Mutating a minibinder against a HicB family antitoxin

The target was a HicB family antitoxin, part of a toxin-antitoxin system. Its site combined a helical face, bearing a tryptophan and acidic side chains, with neighbouring strands and an acidic loop.

Target sequence: MKKKDHYLKIVEWSEEDQCYVGSIPGWIGKCCHGDNEEDVYRQLCQILDEWIEIYENDNIPLPPGISGKKFSGKFQLRVDSDLHKALAIRAMQANESLNSFCSKILRKTILQTGHLKANNCIERD

Starting minibinder, 72 residues: SAVRELKRRLLAEGVHAEQFLEQLDYAARRSSGAARREYREYQEELSAFIDELKRRGVSYKRREALAREFIQ

Backbone model:
Amino acid sequence: MKKKDHYLKIVEWSEEDQCYVGSIPGWIGKCCHGDNEEDVYRQLCQILDEWIEIYENDNIPLPPGISGKKFSGKFQLRVDSDLHKALAIRAMQANESLNSFCSKILRKTILQTGHLKANNCIERD
Amino acid sequence: SAVRELKRRLLAEGVHAEQFLEQLDYAARRSSGAARREYREYQEELSAFIDELKRRGVSYKRREALAREFIQ
């Protein structure tokens, strides 16, 4: 398994720009574009290979990869007190724990927007 | 300056703006003292410029064109 396989590579059609745009989220960002999806993917792979070589030649640790990384589902979120109170009240009104209520909202917002859902590493469509 | 030389090289190579941000981060990590501060300061300025364009809904290609003008 090559080191570049640990990083997400996204190729998206931009309706406004009328081209495909390639990105490596969490590291290099949007870094290439073109009219041919396969060519943009190839450019992404080349850019990633070059940066991995740069980091390794200078003995700098690579950024953590996301592809294949296990996520526990636990993290801490800090919000201002007004939001915390509003969430707590709304969770009570819904007869839910604060965690359950927040999780439901986040799921609806992040996963139901749908535009980038499952496009990353394992998209079959 | 160190940033000026990096800008010259990257403009000649046609590197995209967000990749230029990565180059600045890399250069800063390899540097210390005044050079590191110079790379970090410019990185912050360019990043803020790009982030503002994103907040305004400027498309990727337009952001690239405006970022190149900013870099020059």

All structures and outcomes here were computed, not measured.

Initially, the binder's second helix lay against target Trp51 and reached Asp58, while binder Ser59, Tyr60 and Lys61 met the loop and strands around target Asp17. Each design was made from the best one so far, called the reference, and compared with it.

1. Engineered into the starting binder, the Y60R mutation greatly loosened predicted binding. Binder Tyr60, in the fourth helix, had rested against target Val21, Lys30 and His33, its backbone hydrogen-bonded to Asp17. The mutant could not be placed reliably. A flexible cation was presumably a poor substitute for a ring beside Lys30.

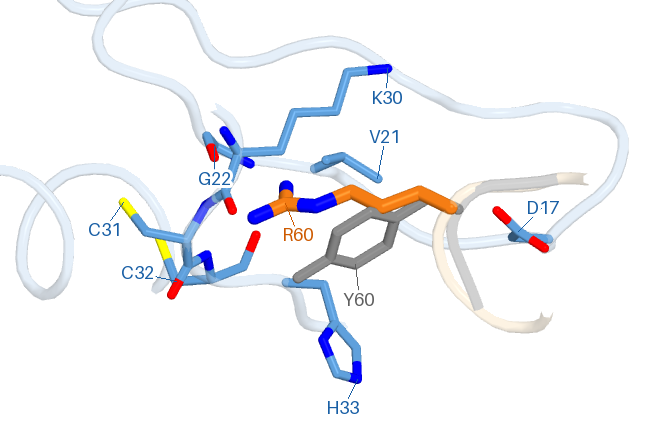
Y60R laid onto the earlier pose, with the old side chain gray, the new one orange and target residues, including Val21, Lys30 and His33, blue. These views use one predicted model apiece and draw its polar contacts as dashes; the text goes by what most predictions agree on, which may be fewer bonds.

2. Probably, S59K with K61H left the binder holding the target far less tightly, as modelled. Binder Ser59, in a loop, had touched target Glu16 and hydrogen-bonded to Asp17, while binder Lys61 lay against Asp17 and Cys19. No dependable complex emerged, and either mutation might have spoiled the fit to this acidic loop.

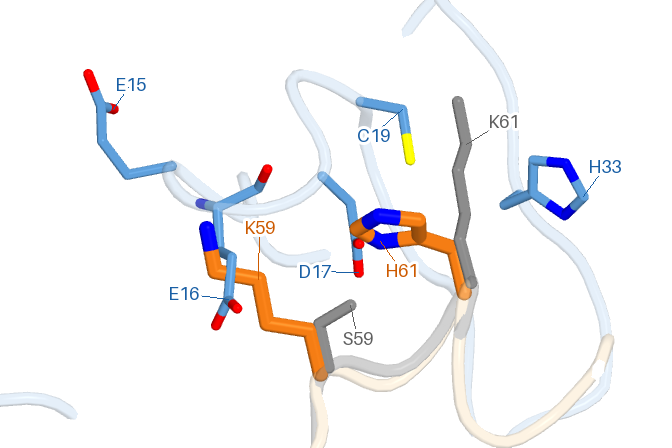
S59K and K61H laid onto the earlier pose, near target Glu16, Asp17 and Cys19.

3. Following E22W and K61N, predicted binding was sharply reduced. Binder Glu22, in the second helix, had hydrogen-bonded to target Trp27 and Tyr55 and leaned on Trp51. The mutant's placement was uncertain. Crowding by the new tryptophan, loss of the lysine's charge near target Asp17, or both could have been responsible.

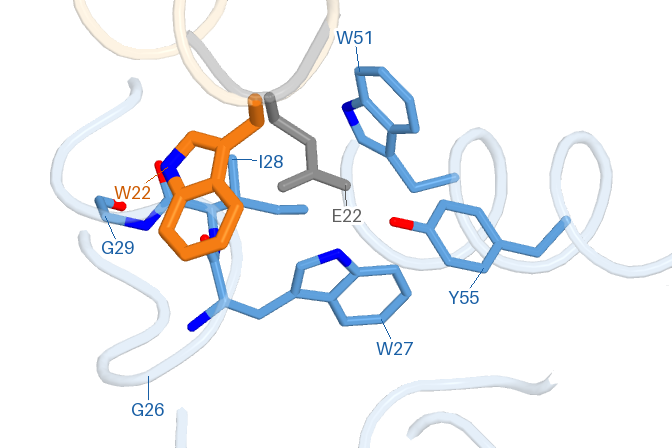
E22W laid onto the earlier pose, near target Trp27, Trp51 and Tyr55.

4. It seemed that E22L left computed affinity about where it was, so the reference stood. Leucine gave up the glutamate's hydrogen bonds but nestled against target Trp27, Ile28 and Trp51, while binder Glu18 and Gln19 lost some packing. Nonpolar contact may have offset those losses.

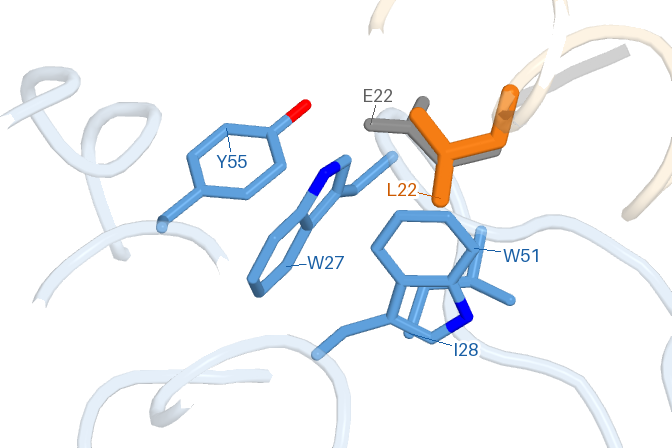
E22L beside target Trp27, Ile28, Trp51 and Tyr55.

5. Introduced into the reference, R9E and Y26H tightened predicted binding, and both were kept. Binder position 9, in the first helix, had no lasting target contact before or after. His26 retained the tyrosine's packing against target Trp51, Ile54 and Tyr55 and its hydrogen bond to Asp58, while binder Arg29 took over contact with target Ile60. The smaller polar ring may have suited this acidic edge, but neither mutation was tested alone.

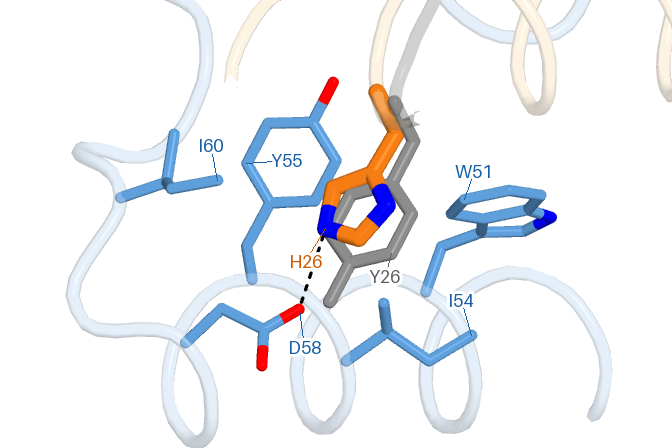
Y26H beside target Trp51, Ile54, Tyr55, Asp58 and Ile60.

6. E18R probably left the binder gripping more tightly, by prediction, and gave the next reference. Binder Glu18, in the second helix, had hydrogen-bonded to the backbone of target Lys30; arginine bonded to that of Ile28 and lay against Trp51. Binder His16 and Gln19 switched their hydrogen bonds to target Gln43 and Glu50, respectively, and binder Arg29 formed a salt bridge with target Asp58. The gain may have come from this wider rearrangement.

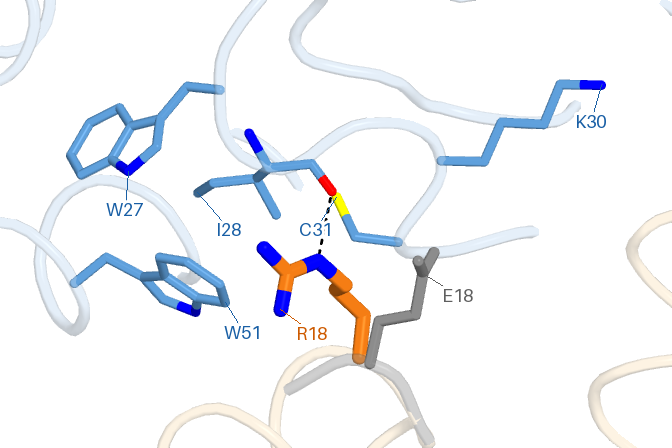
E18R near target Ile28, Lys30 and Trp51, with the old binder laid onto the new pose.

7. Following Q19E, modelled binding was reduced. Binder Gln19 had hydrogen-bonded to target Glu50. Glutamate, similar in shape, replaced the donating amide with a negative charge beside that acid, which probably turned attraction into repulsion.

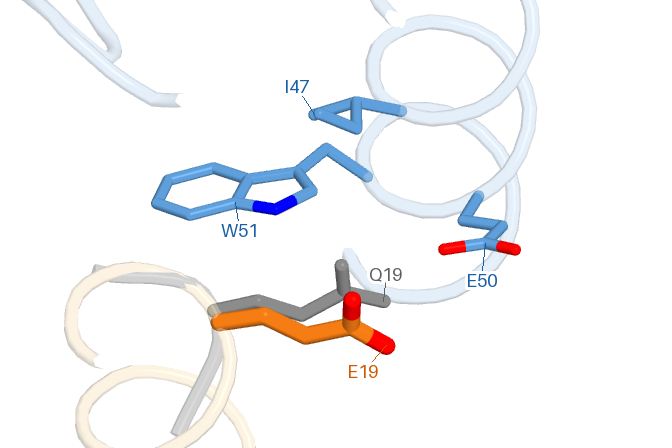
Q19E beside target Ile47, Glu50 and Trp51.

8. E22P appeared to leave predicted affinity essentially unchanged, and was set aside. By now, binder Glu22 merely rested on target Trp51; proline did so too and reached Ile54. Binder Gln19 regained its hydrogen bond to Trp51, but the Arg29 salt bridge disappeared and binder Asp25 approached the like-charged target Asp58. Gains and losses may have cancelled.

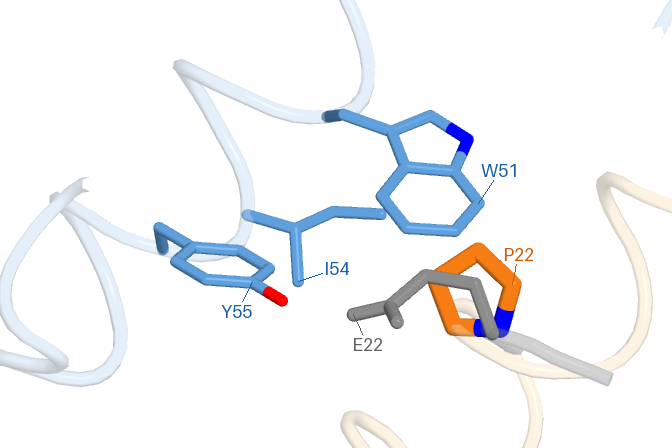
E22P beside target Trp51, Ile54 and Tyr55.

9. Built into the reference, the E22N mutation preserved predicted binding and was not adopted. Asparagine sat against target Trp51 as glutamate had, and binder Gln19 again hydrogen-bonded to that tryptophan. Position 22 apparently needed no negative charge.

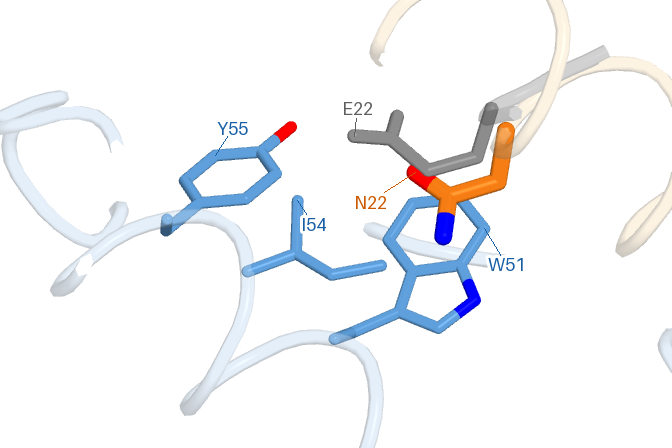
E22N beside target Trp51, Ile54 and Tyr55.

10. Probably, L24F left the modelled binder holding on just as tightly, so leucine stayed. Although position 24 belonged to the binder's second helix, neither side chain engaged the target steadily, and the added ring presumably had nothing to grip.

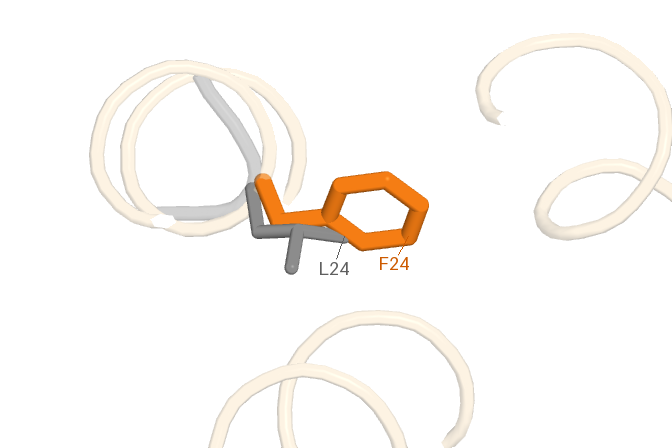
L24F, with no target residue close enough to be drawn.

11. Following S59H, expected binding was greatly reduced. Binder Ser59 had touched target Glu16 and hydrogen-bonded to Asp17, and with histidine there was no trustworthy bound arrangement. This single mutation suggested that the acidic loop favored a small hydroxyl over a bulkier group, consistent with design 2.

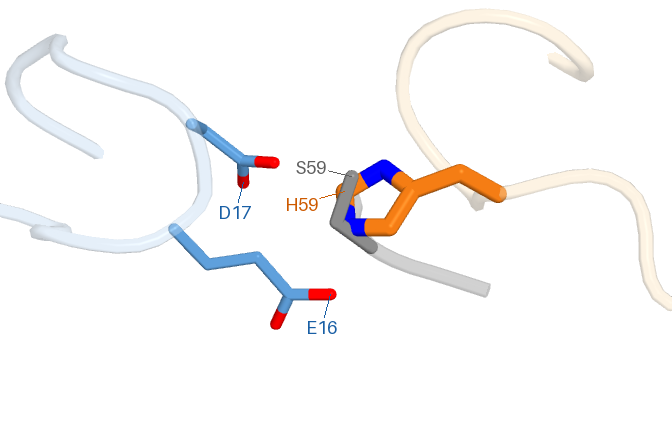
S59H beside target Glu16 and Asp17.

12. It seemed that Y60N left computed affinity far lower. In this reference, binder Tyr60 spanned target Val21 and Lys30 through His33, hydrogen-bonding to the backbones of Cys31 and Cys32. The mutant found no convincing position. With asparagine faring poorly as arginine had, polar groups alone appeared unable to replace the broad ring.

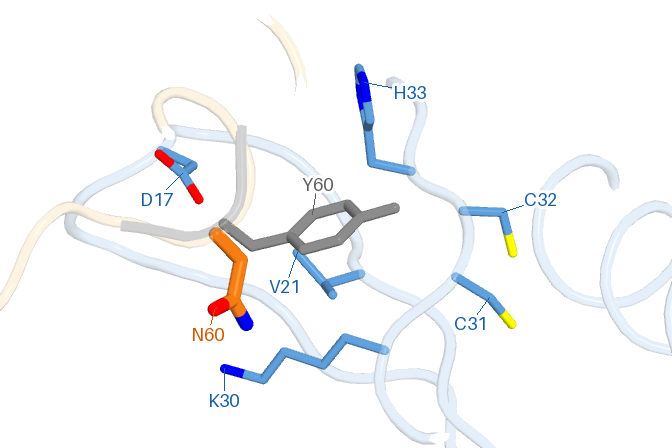
Y60N laid onto the earlier pose, near target Val21, Cys31, Cys32 and His33.

13. Engineered into the reference, R63E roughly preserved predicted binding and was not retained. Binder Arg63, in the fourth helix, had only grazed target Lys30. Reversing the charge could in principle have created a salt bridge, but glutamate found no steady partner, suggesting a peripheral position.

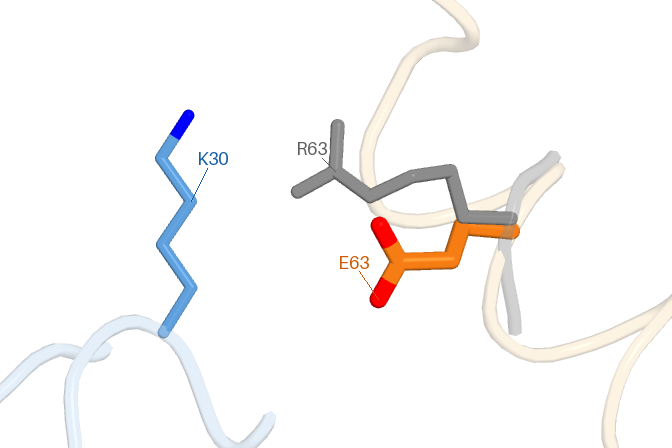
R63E near target Lys30.

14. Together, E22P and Q23R probably made binding tighter, as computed, and both entered the reference. Binder Pro22 maintained contact with target Trp51. Where binder Gln23 had just brushed target Ile54, arginine lay along it and formed a salt bridge with Glu50. Binder His16 also reached target Ile47, though the Arg29 salt bridge was lost. Since E22P alone had been neutral, arginine likely supplied the gain, perhaps with help from proline.

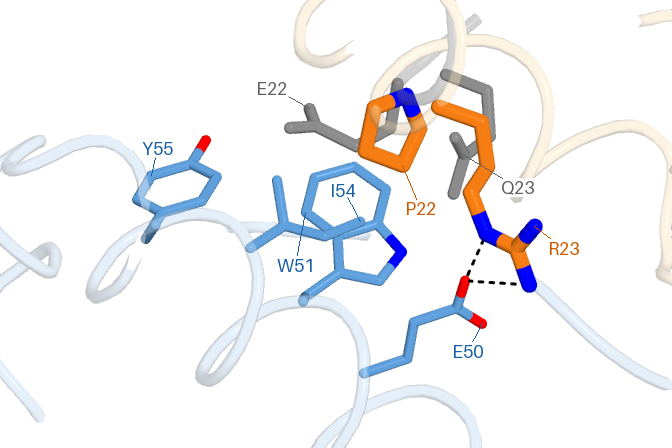
E22P and Q23R beside target Glu50, Trp51 and Ile54.

15. Following R18E, predicted binding was enhanced, and this reversion became the reference. Binder Arg18 had contacted target Ile28, Cys31 and Trp51, whereas glutamate only skimmed Lys30. Binder Gln19 also lost its hydrogen bond to target Glu50. These contacts did not explain the gain; the contrast with design 6 suggested that the preference at position 18 depended on binder residues 22 and 23.

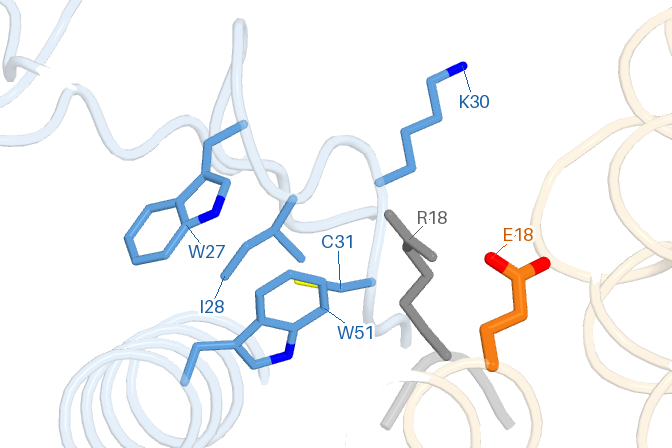
R18E near target Ile28, Lys30, Cys31 and Trp51.

16. E18R with R23K appeared to leave modelled affinity lower. Binder Arg18 recovered its contacts with target Ile28, Cys31 and Trp51, but Lys23 scarcely reached target Glu50 and Ile54, and the salt bridge vanished. Lysine's shorter reach may have mattered, although design 15 implied that restoring Arg18 could itself account for the decline.

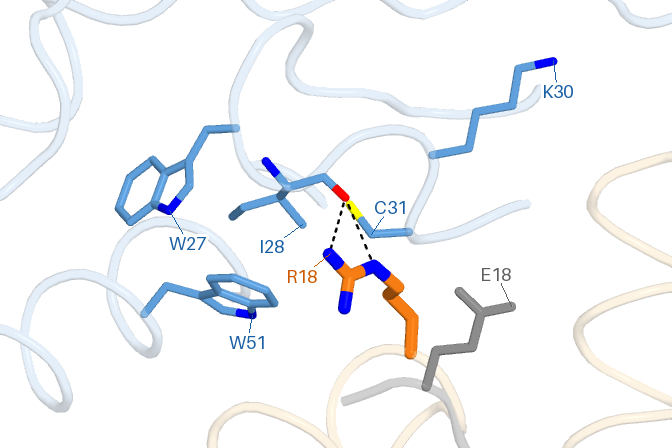
E18R near target Ile28, Lys30, Cys31 and Trp51.

17. Introduced into the reference, R23M and H26N greatly loosened predicted binding. Methionine could not reproduce binder Arg23's salt bridge with target Glu50, and asparagine lacked the ring that binder His26 had set against target Ile54 and Asp58. No reliable complex was obtained, and the two effects could not be separated.

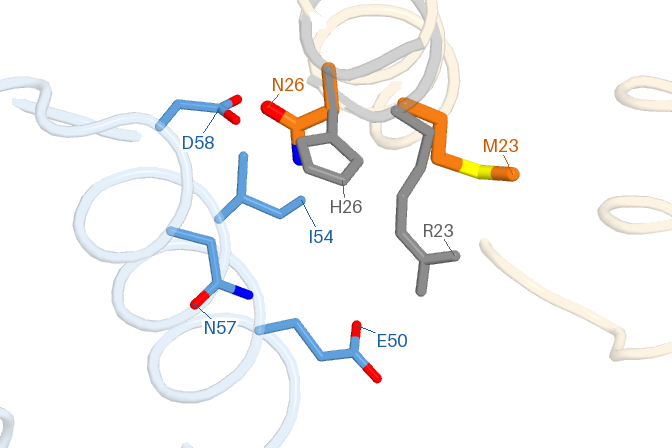
R23M and H26N laid onto the earlier pose, near target Glu50, Ile54 and Asp58.

Design 15 was the best overall, carrying R9E, E22P, Q23R and Y26H, with position 18 back at glutamate. Its interface was modelled confidently, and it was predicted to bind far better than the starting binder.

Final sequence: SAVRELKRELLAEGVHAEQFLPRLDHAARRSSGAARREYREYQEELSAFIDELKRRGVSYKRREALAREFIQ

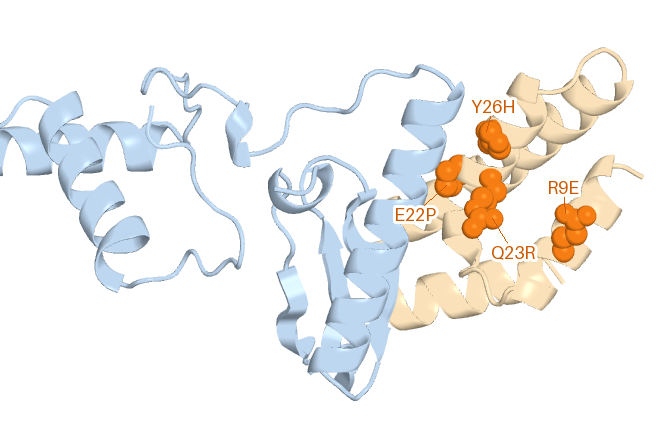
The final complex, with the target pale blue, the binder pale orange and side chains that differ from the start as orange spheres.

At the target's acidic loop and strands, the predictions favored keeping the binder's small, hydrogen-bonding Ser59 and aromatic Tyr60. Binder Lys61 also lay against target Asp17, though it was never mutated alone. Along the target's helix, they favored a neutral amide at binder position 19, arginine at 23 to pair with target Glu50, and a hydrogen-bonding ring at 26 against target Ile54 and Asp58. Binder His16 and Arg29 flanked this patch but were never varied.

Binder position 22 accepted leucine, asparagine or proline against target Trp51, the mutations at 24 and 63 made little difference, and the better residue at 18 depended on context. The predictions argued against enlarging the binder's Ser59, removing its Tyr60 ring, placing an acid at 19 beside target Glu50, or giving up the charge at 23 and the ring at 26 together.